# Side-chain swaps in a minibinder against a DUF4178 protein

The target is a DUF4178 domain-containing protein from Candidatus Uhrbacteria.

Target sequence: MKLDQLLLLPLHADLMIDNEPFALAGKVTVELEGGDVRHWLFNAEGGLLSVSPDDEELVLFRSLDEEVEPENETIGFQGKDYEFSYEDAGTVGVAEGVTPVEADERYTFTEYESDDGETIRLVRNDNTGESIAFVGSVVGEEDIVAVE

Starting binder: QNSISPSTKIVLRRALRLSRFIIRRGPNDPQFPRILALIERLAAKAIASGERKAILLALDILRKAARAAGNSRLARRYRRRMQ

Backbone model:
């Protein structure tokens, strides 16, 4: 499924992503400082499909129940080291459906990457200080199929 | 074979993502010097693979990062190495 088609999906669309079911429950736009827009597509099980049109990139995440905390710019998680990559920030513009984020609130997100291509993303609500951690990896457009 | 190995693809993907970040944020972002250095390390790993397609992609990433840094001379040097 092409990236621009993903942005047009209605709530409750059923997908298979890398052979795993993903039922779209929430759609979020994040207006980045610097002008680009990211799209976060949530399911009801803590899954996040992160759509970055400017990078032509799709990352499939799951939320973590464990607290993860960086030490010396590195997160150790399940026997792997995730090295600090970059930090960015944006404001949620649109939030439709069931999402863990709130419209008009500013979020900081910090990315840590493993040698085998996984990413940990820490998402902090700058107003409340509450954080969500996600772990995931890049998927291709060819890995995403609509269920009919 | 002209394919890129899985480990080299990961390195290049990370370098590309970081290059897009610095292009968007610009040279005045406080993270710019550190991220530029990280791009250069990742591109060097991809070049060290010896894989021709990976080297060309790494040089293109380095060229764009050098332009984002305002280093036109370095960007032209990378372009020449791609030929």
């Amino acid at each position: 499924m092409k990236l621009d088609q993903l942005l047009l999906l209605p709530l409750h669309a059923d997908l298979m992503i890398d052979n795993e079911p993903f039922a779209l429950a929430g759609k979020v736009t994040v207006e980045l400082e610097g002008g680009d827009v990211r799209h976060w597509l949530f399911n009801a099980e803590g899954g996040l499909l992160s759509v970055s049109p400017d990078d032509e990139e799709l990352v499939l995440f799951r939320s973590l129940d464990e607290e993860v905390e960086p030490e010396n710019e590195t997160i150790g998680f399940q026997g792997k080291d995730y090295e600090f990559s970059y930090e960015d920030a944006g404001t949620v513009g649109v939030a439709e459906g069931v999402t863990p984020v709130e419209a008009d609130e500013r979020y900081t997100f910090t990315e840590y990457e493993s040698d085998d291509g996984e990413t940990i993303r820490l998402v902090r609500n700058d107003n409340t200080g509450e954080s969500i951690a996600f772990v995931g990896s890049v998927v291709g457009e060819e890995d995403i199929v609509a269920v009919e | 074979q002209n394919s890129i190995s899985p480990s080299t693809k990961i390195v290049l993907r990370r370098a590309l993502r970081l290059s897009r970040f610095i292009i968007r944020r610009g040279p005045n972002d406080p993270q710019f010097p550190r991220i530029l250095a990280l791009i250069e390390r990742l591109a060097a790993k991809a070049i060290a693979s010896g894989e021709r397609k990976a080297i060309l992609l790494a040089l293109d990433i380095l060229r764009k990062a050098a332009r984002a840094a305002g280093n036109s001379r370095l960007a032209r040097r990378y372009r020449r190495r791609m030929q």

All structures and binding effects described here are computed predictions, not experimental measurements.

## Step 1: Leu38Lys

With Leu38Lys in place, the target is predicted to be engaged about as well as by the starting design. Leu38, in the binder's second helix, only grazes target Ser85, whereas lysine hydrogen-bonds to the backbone of target Phe84. Binder Arg14 and Arg41 lose their salt bridges to target Glu83, perhaps offsetting that bond. The starting design remains the template.

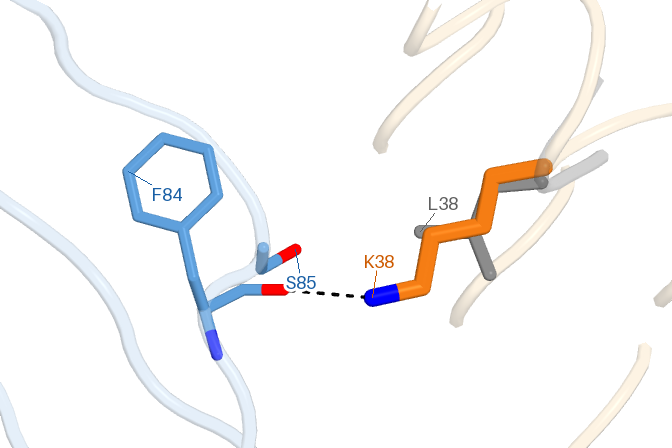
Leu38Lys beside target Phe84 and Ser85, with the old side chain gray, the new one orange and target residues blue. Throughout, dashed lines are the polar contacts of just the one model drawn; the description keeps to bonds found in a majority of the models.

## Step 2: Arg24His

Should Arg24His be adopted, the target is expected to be held more weakly. From the first helix, Arg24 forms salt bridges with target Asp36 and Asp88 and hydrogen-bonds to the Glu33 backbone. Histidine, shorter and mostly neutral, still touches Asp36 and bonds to the Gly34 backbone instead, but loses the salt bridges, the likely cost. The links to target Glu83 also lapse. We keep Arg24.

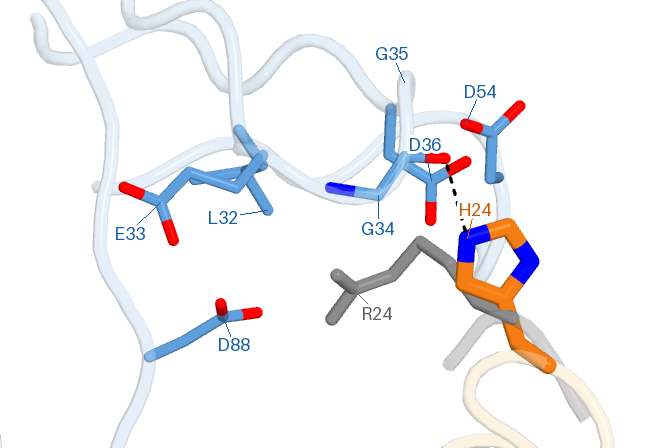
Arg24His with target Glu33, Gly34, Asp36 and Asp88.

## Step 3: Arg13Tyr

For Arg13Tyr, the predicted consequence for complex formation is essentially nil. Arg13, in the first helix, rests against target Val138; tyrosine preserves that contact and hydrogen-bonds to target Glu57. Binder Arg17 gains a salt bridge to target Glu111 but nears the like-charged Arg121, and the Glu83 bridges drop out. The template is unchanged.

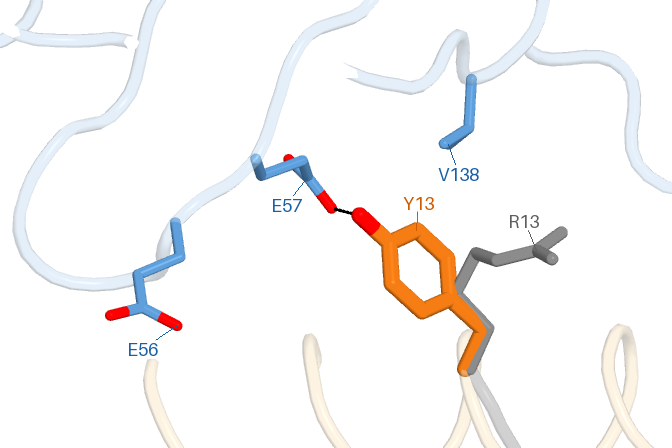
Arg13Tyr near target Glu56, Glu57 and Val138.

## Step 4: Arg13Asn

With Arg13Asn, the binder's predicted affinity falls. Asparagine makes no lasting contact with the target, and binder Arg24 loses its bond to the target Glu33 backbone. Since tyrosine is tolerated, I suspect position 13 needs the reach to cover target Val138 more than it needs a positive charge. Arg13 stays.

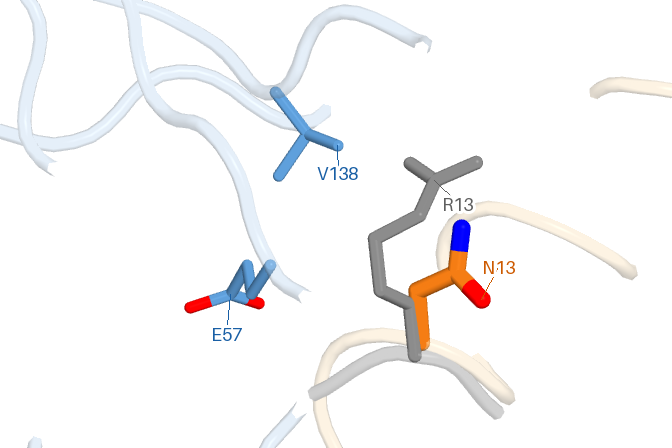
Arg13Asn with target Glu57 and Val138.

## Step 5: Arg34Ser

Arg34Ser is predicted to leave the binder holding the target far less tightly. Arg34, in the second helix, lies against target Phe84, a contact serine is probably too short to make. The variant has no reliably placed complex, so that reading rests on the template alone. We discard the swap.

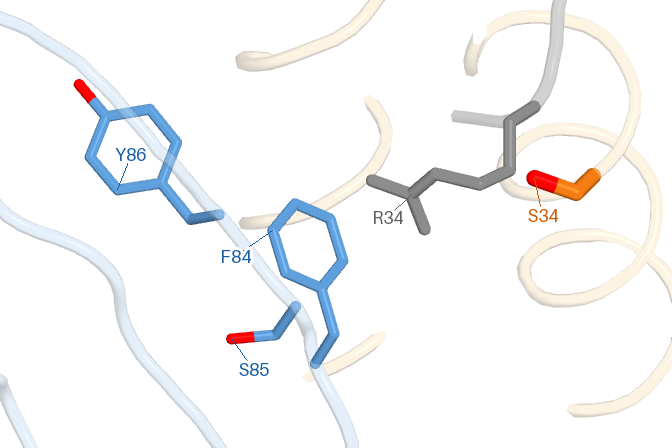
Arg34Ser beside target Phe84, Ser85 and Tyr86.

## Step 6: Arg25Leu

The Arg25Leu complex is predicted to be much weaker than the template's. Arg25, in the first helix, pairs with target Asp88 and hydrogen-bonds to the backbone of loop residue Glu33. Leucine's side chain can do neither, which may be why no convincing binding arrangement emerges. Arg25 is retained.

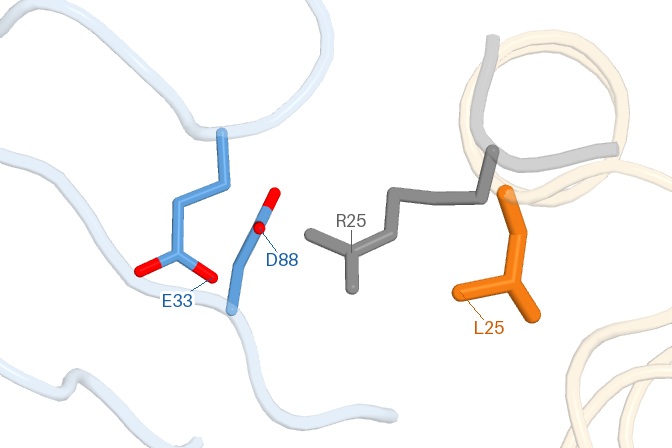
Arg25Leu, laid onto the earlier design's pose, with target Glu33 and Asp88.

## Step 7: Ile23Arg

With Ile23Arg in place, the target is predicted to be engaged better than by the template. Neither side chain at this first-helix position makes steady contact with the target, although neighboring binder Arg24 now touches target Leu32. The contacts do not really explain the gain; extra positive charge near an acidic surface is one possibility. This variant becomes the template.

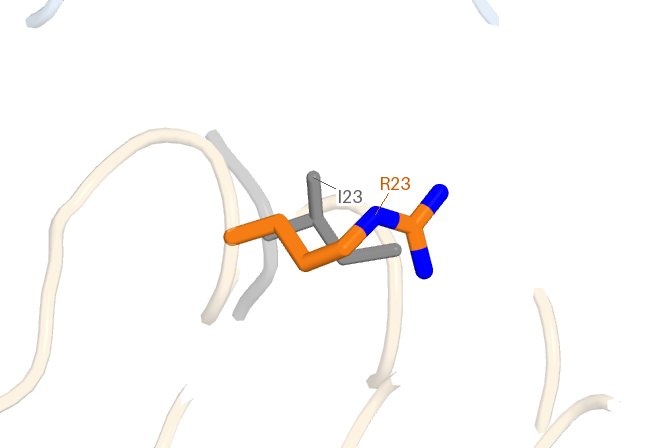
Ile23Arg, with no target residue close enough to be drawn.

## Step 8: Leu18Gly

Should Leu18Gly be adopted, the target is expected to be held far more weakly. Leu18, in the first helix, sits against target Tyr86, and glycine gives up that hydrophobic contact while probably loosening the helix. Binder Arg24 slips away from target Leu32, Glu33 and Asp36. New salt bridges, from binder Arg14 to target Asp115 and from Arg24 to target Asp54, apparently cannot compensate. We keep Leu18.

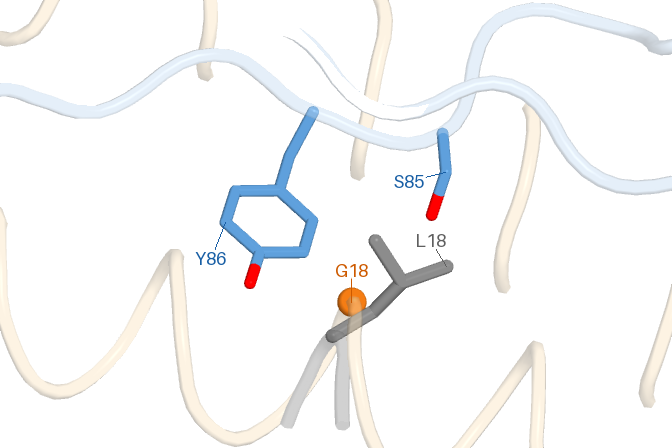
Leu18Gly beside target Ser85 and Tyr86.

## Step 9: Arg14Ile

The predicted consequence of Arg14Ile for complex formation is a large loss. Arg14, in the first helix, forms a salt bridge with target Glu83 and leans on Glu113. Isoleucine offers these acidic residues only a short, branched hydrocarbon, a plausible mismatch, though the variant cannot be placed with confidence. The template stands.

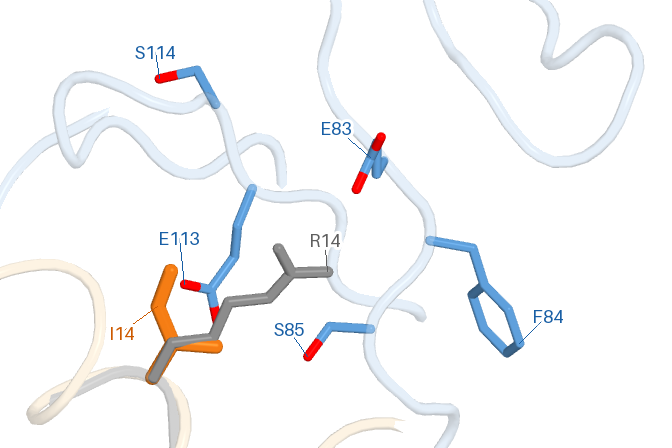
Arg14Ile, laid onto the earlier design's pose, with target Glu83, Ser85 and Glu113.

## Step 10: Arg14Thr

With Arg14Thr, predicted affinity falls sharply, again without a dependable model of the complex. A small polar residue thus serves no better than a hydrophobic one. Steps 1 and 3 lose the bridge to target Glu83 at no net cost, so arginine's reach and charge near target Glu113 may matter more. Both replacements are also beta-branched, which helices disfavor. Arg14 stays.

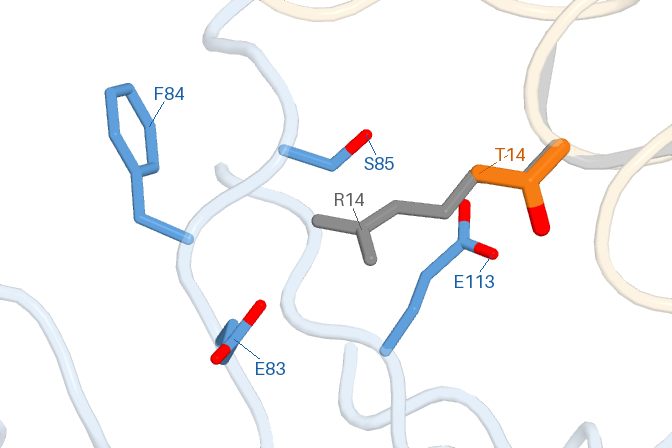
Arg14Thr, laid onto the earlier design's pose, with target Glu83, Ser85 and Glu113.

## Step 11: Arg20Asn

Arg20Asn is predicted to leave the binder holding the target more tightly. Arg20, in the first helix, engages target Asp55 through a salt bridge and a backbone hydrogen bond. Asparagine instead hydrogen-bonds to Asp55 and to the backbone of target Asp54. A compact amide seems to fit this helical patch well enough to outweigh the lost charge. The swap joins Ile23Arg in the template.

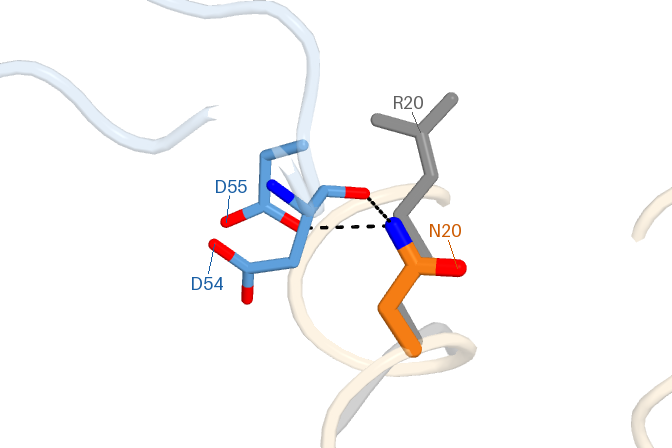
Arg20Asn with target Asp54 and Asp55.

## Step 12: Arg13Glu

The Arg13Glu complex is predicted to be much weaker than the template's. In this template, Arg13 touches target Val138 and forms a salt bridge with Glu57; glutamate holds on to neither. It fares worse than asparagine did on the earlier template, presumably because Glu57 also repels it. We keep Arg13.

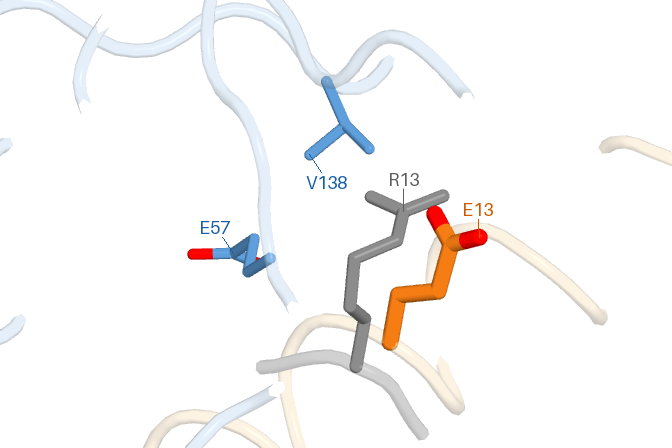
Arg13Glu near target Glu57 and Val138.

## Step 13: Leu16Arg

With Leu16Arg in place, the target is predicted to be engaged better than by the template. Leu16, in the first helix, has no persistent target contact, whereas arginine reaches across to hydrogen-bond with the backbone of target Asp55. That bond, and a positive charge beside an acidic stretch, probably account for the gain. The template now carries Arg16, Asn20 and Arg23.

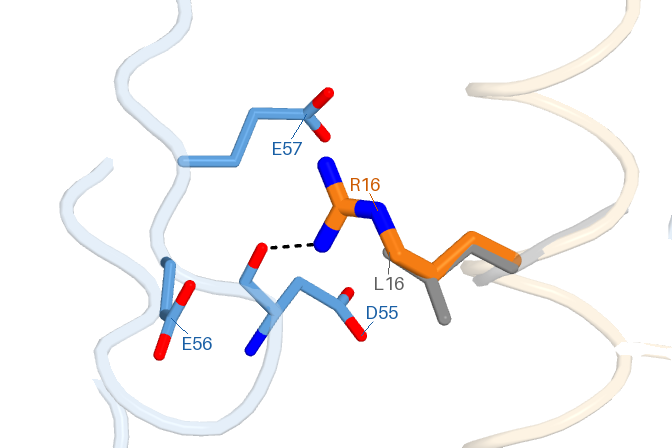
Leu16Arg beside target Asp55, Glu56 and Glu57.

## Step 14: Gln31Tyr

Should Gln31Tyr be adopted, the target is expected to be held far more weakly. Gln31, in the second helix, lies against target Glu87 and hydrogen-bonds to its backbone. A bulky ring probably cannot reproduce the amide's fit along this strand, although the variant yields no trustworthy complex to inspect. Gln31 is retained.

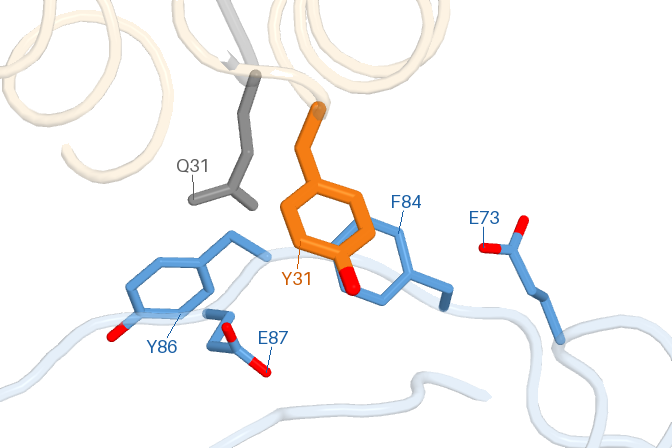
Gln31Tyr with target Phe84, Tyr86 and Glu87.

## Step 15: Ile35Trp

For Ile35Trp, the predicted effect on complex formation is a large loss. Ile35, in the second helix, only brushes target Ser85 and Tyr86, but light contact need not mean spare room. Tryptophan may crowd that strand or disturb the binder's own packing; the complex is too uncertain to tell. We discard the swap.

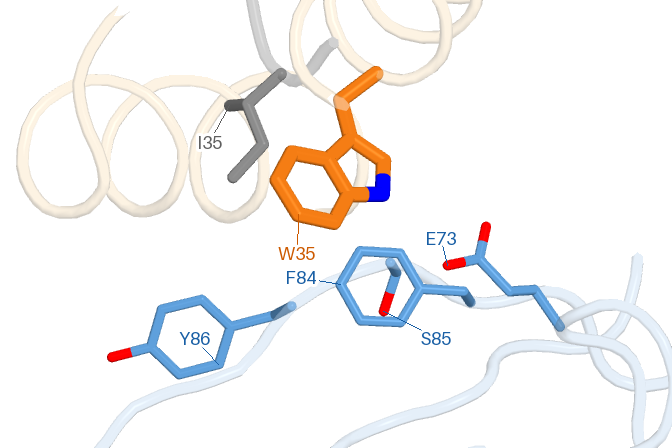
Ile35Trp near target Phe84, Ser85 and Tyr86.

## Step 16: Asn20Arg

With Asn20Arg, which restores the original residue, predicted affinity falls sharply. Arginine keeps the bond to the target Asp54 backbone and touches Asp55, but loses asparagine's hydrogen bond to Asp55 without regaining the old salt bridge. Binder Arg16 now sits one helical turn away, so the two arginines may crowd or repel each other. Asn20 stays.

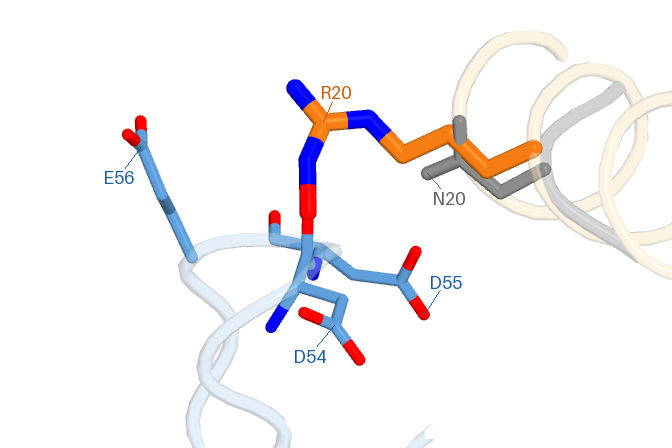
Asn20Arg with target Asp54, Asp55 and Glu56.

## What the target asks of a binder

The best design combines Leu16Arg, Arg20Asn and Ile23Arg. It is predicted to bind far better than the starting design, with a confidently modelled interface.

Final binder: QNSISPSTKIVLRRARRLSNFIRRRGPNDPQFPRILALIERLAAKAIASGERKAILLALDILRKAARAAGNSRLARRYRRRMQ

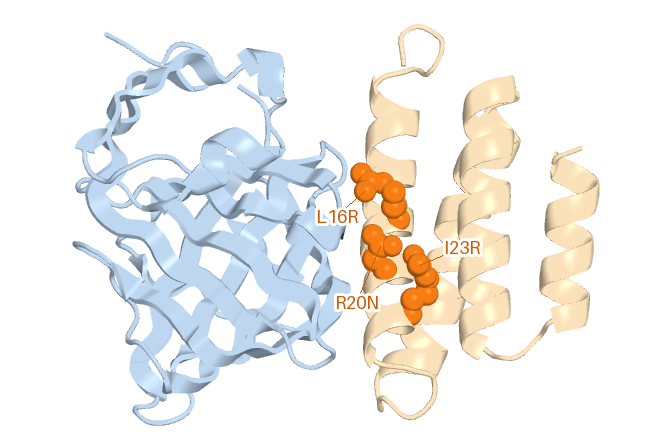
The whole final complex, with the target pale blue, the binder pale orange and side chains that differ from the start as orange spheres.

The predictions favor a first helix that presents arginines to the target's acidic surface: Arg14 at Glu113, Arg16 at the Asp55 backbone, Arg24 at Asp36 and Asp88, and Arg25 at Glu33 and Asp88. Arg23 helps without direct contact. Position 20 prefers a compact amide facing target Asp54 and Asp55, while position 13 wants a long side chain, arginine or tyrosine, over target Val138.

The target's Phe84 to Asp88 strand is best met by binder Leu18 against Tyr86, Gln31 at the Glu87 backbone and Arg34 along Phe84. Binder Ile10, Arg17 and Phe21 also contribute contacts but are untested.

The predictions argue against shortening the arginines at 13, 14, 24, 25 and 34, placing an acid at 13 or glycine at 18, putting large aromatics at 31 or 35, and restoring arginine at 20, especially alongside Arg16.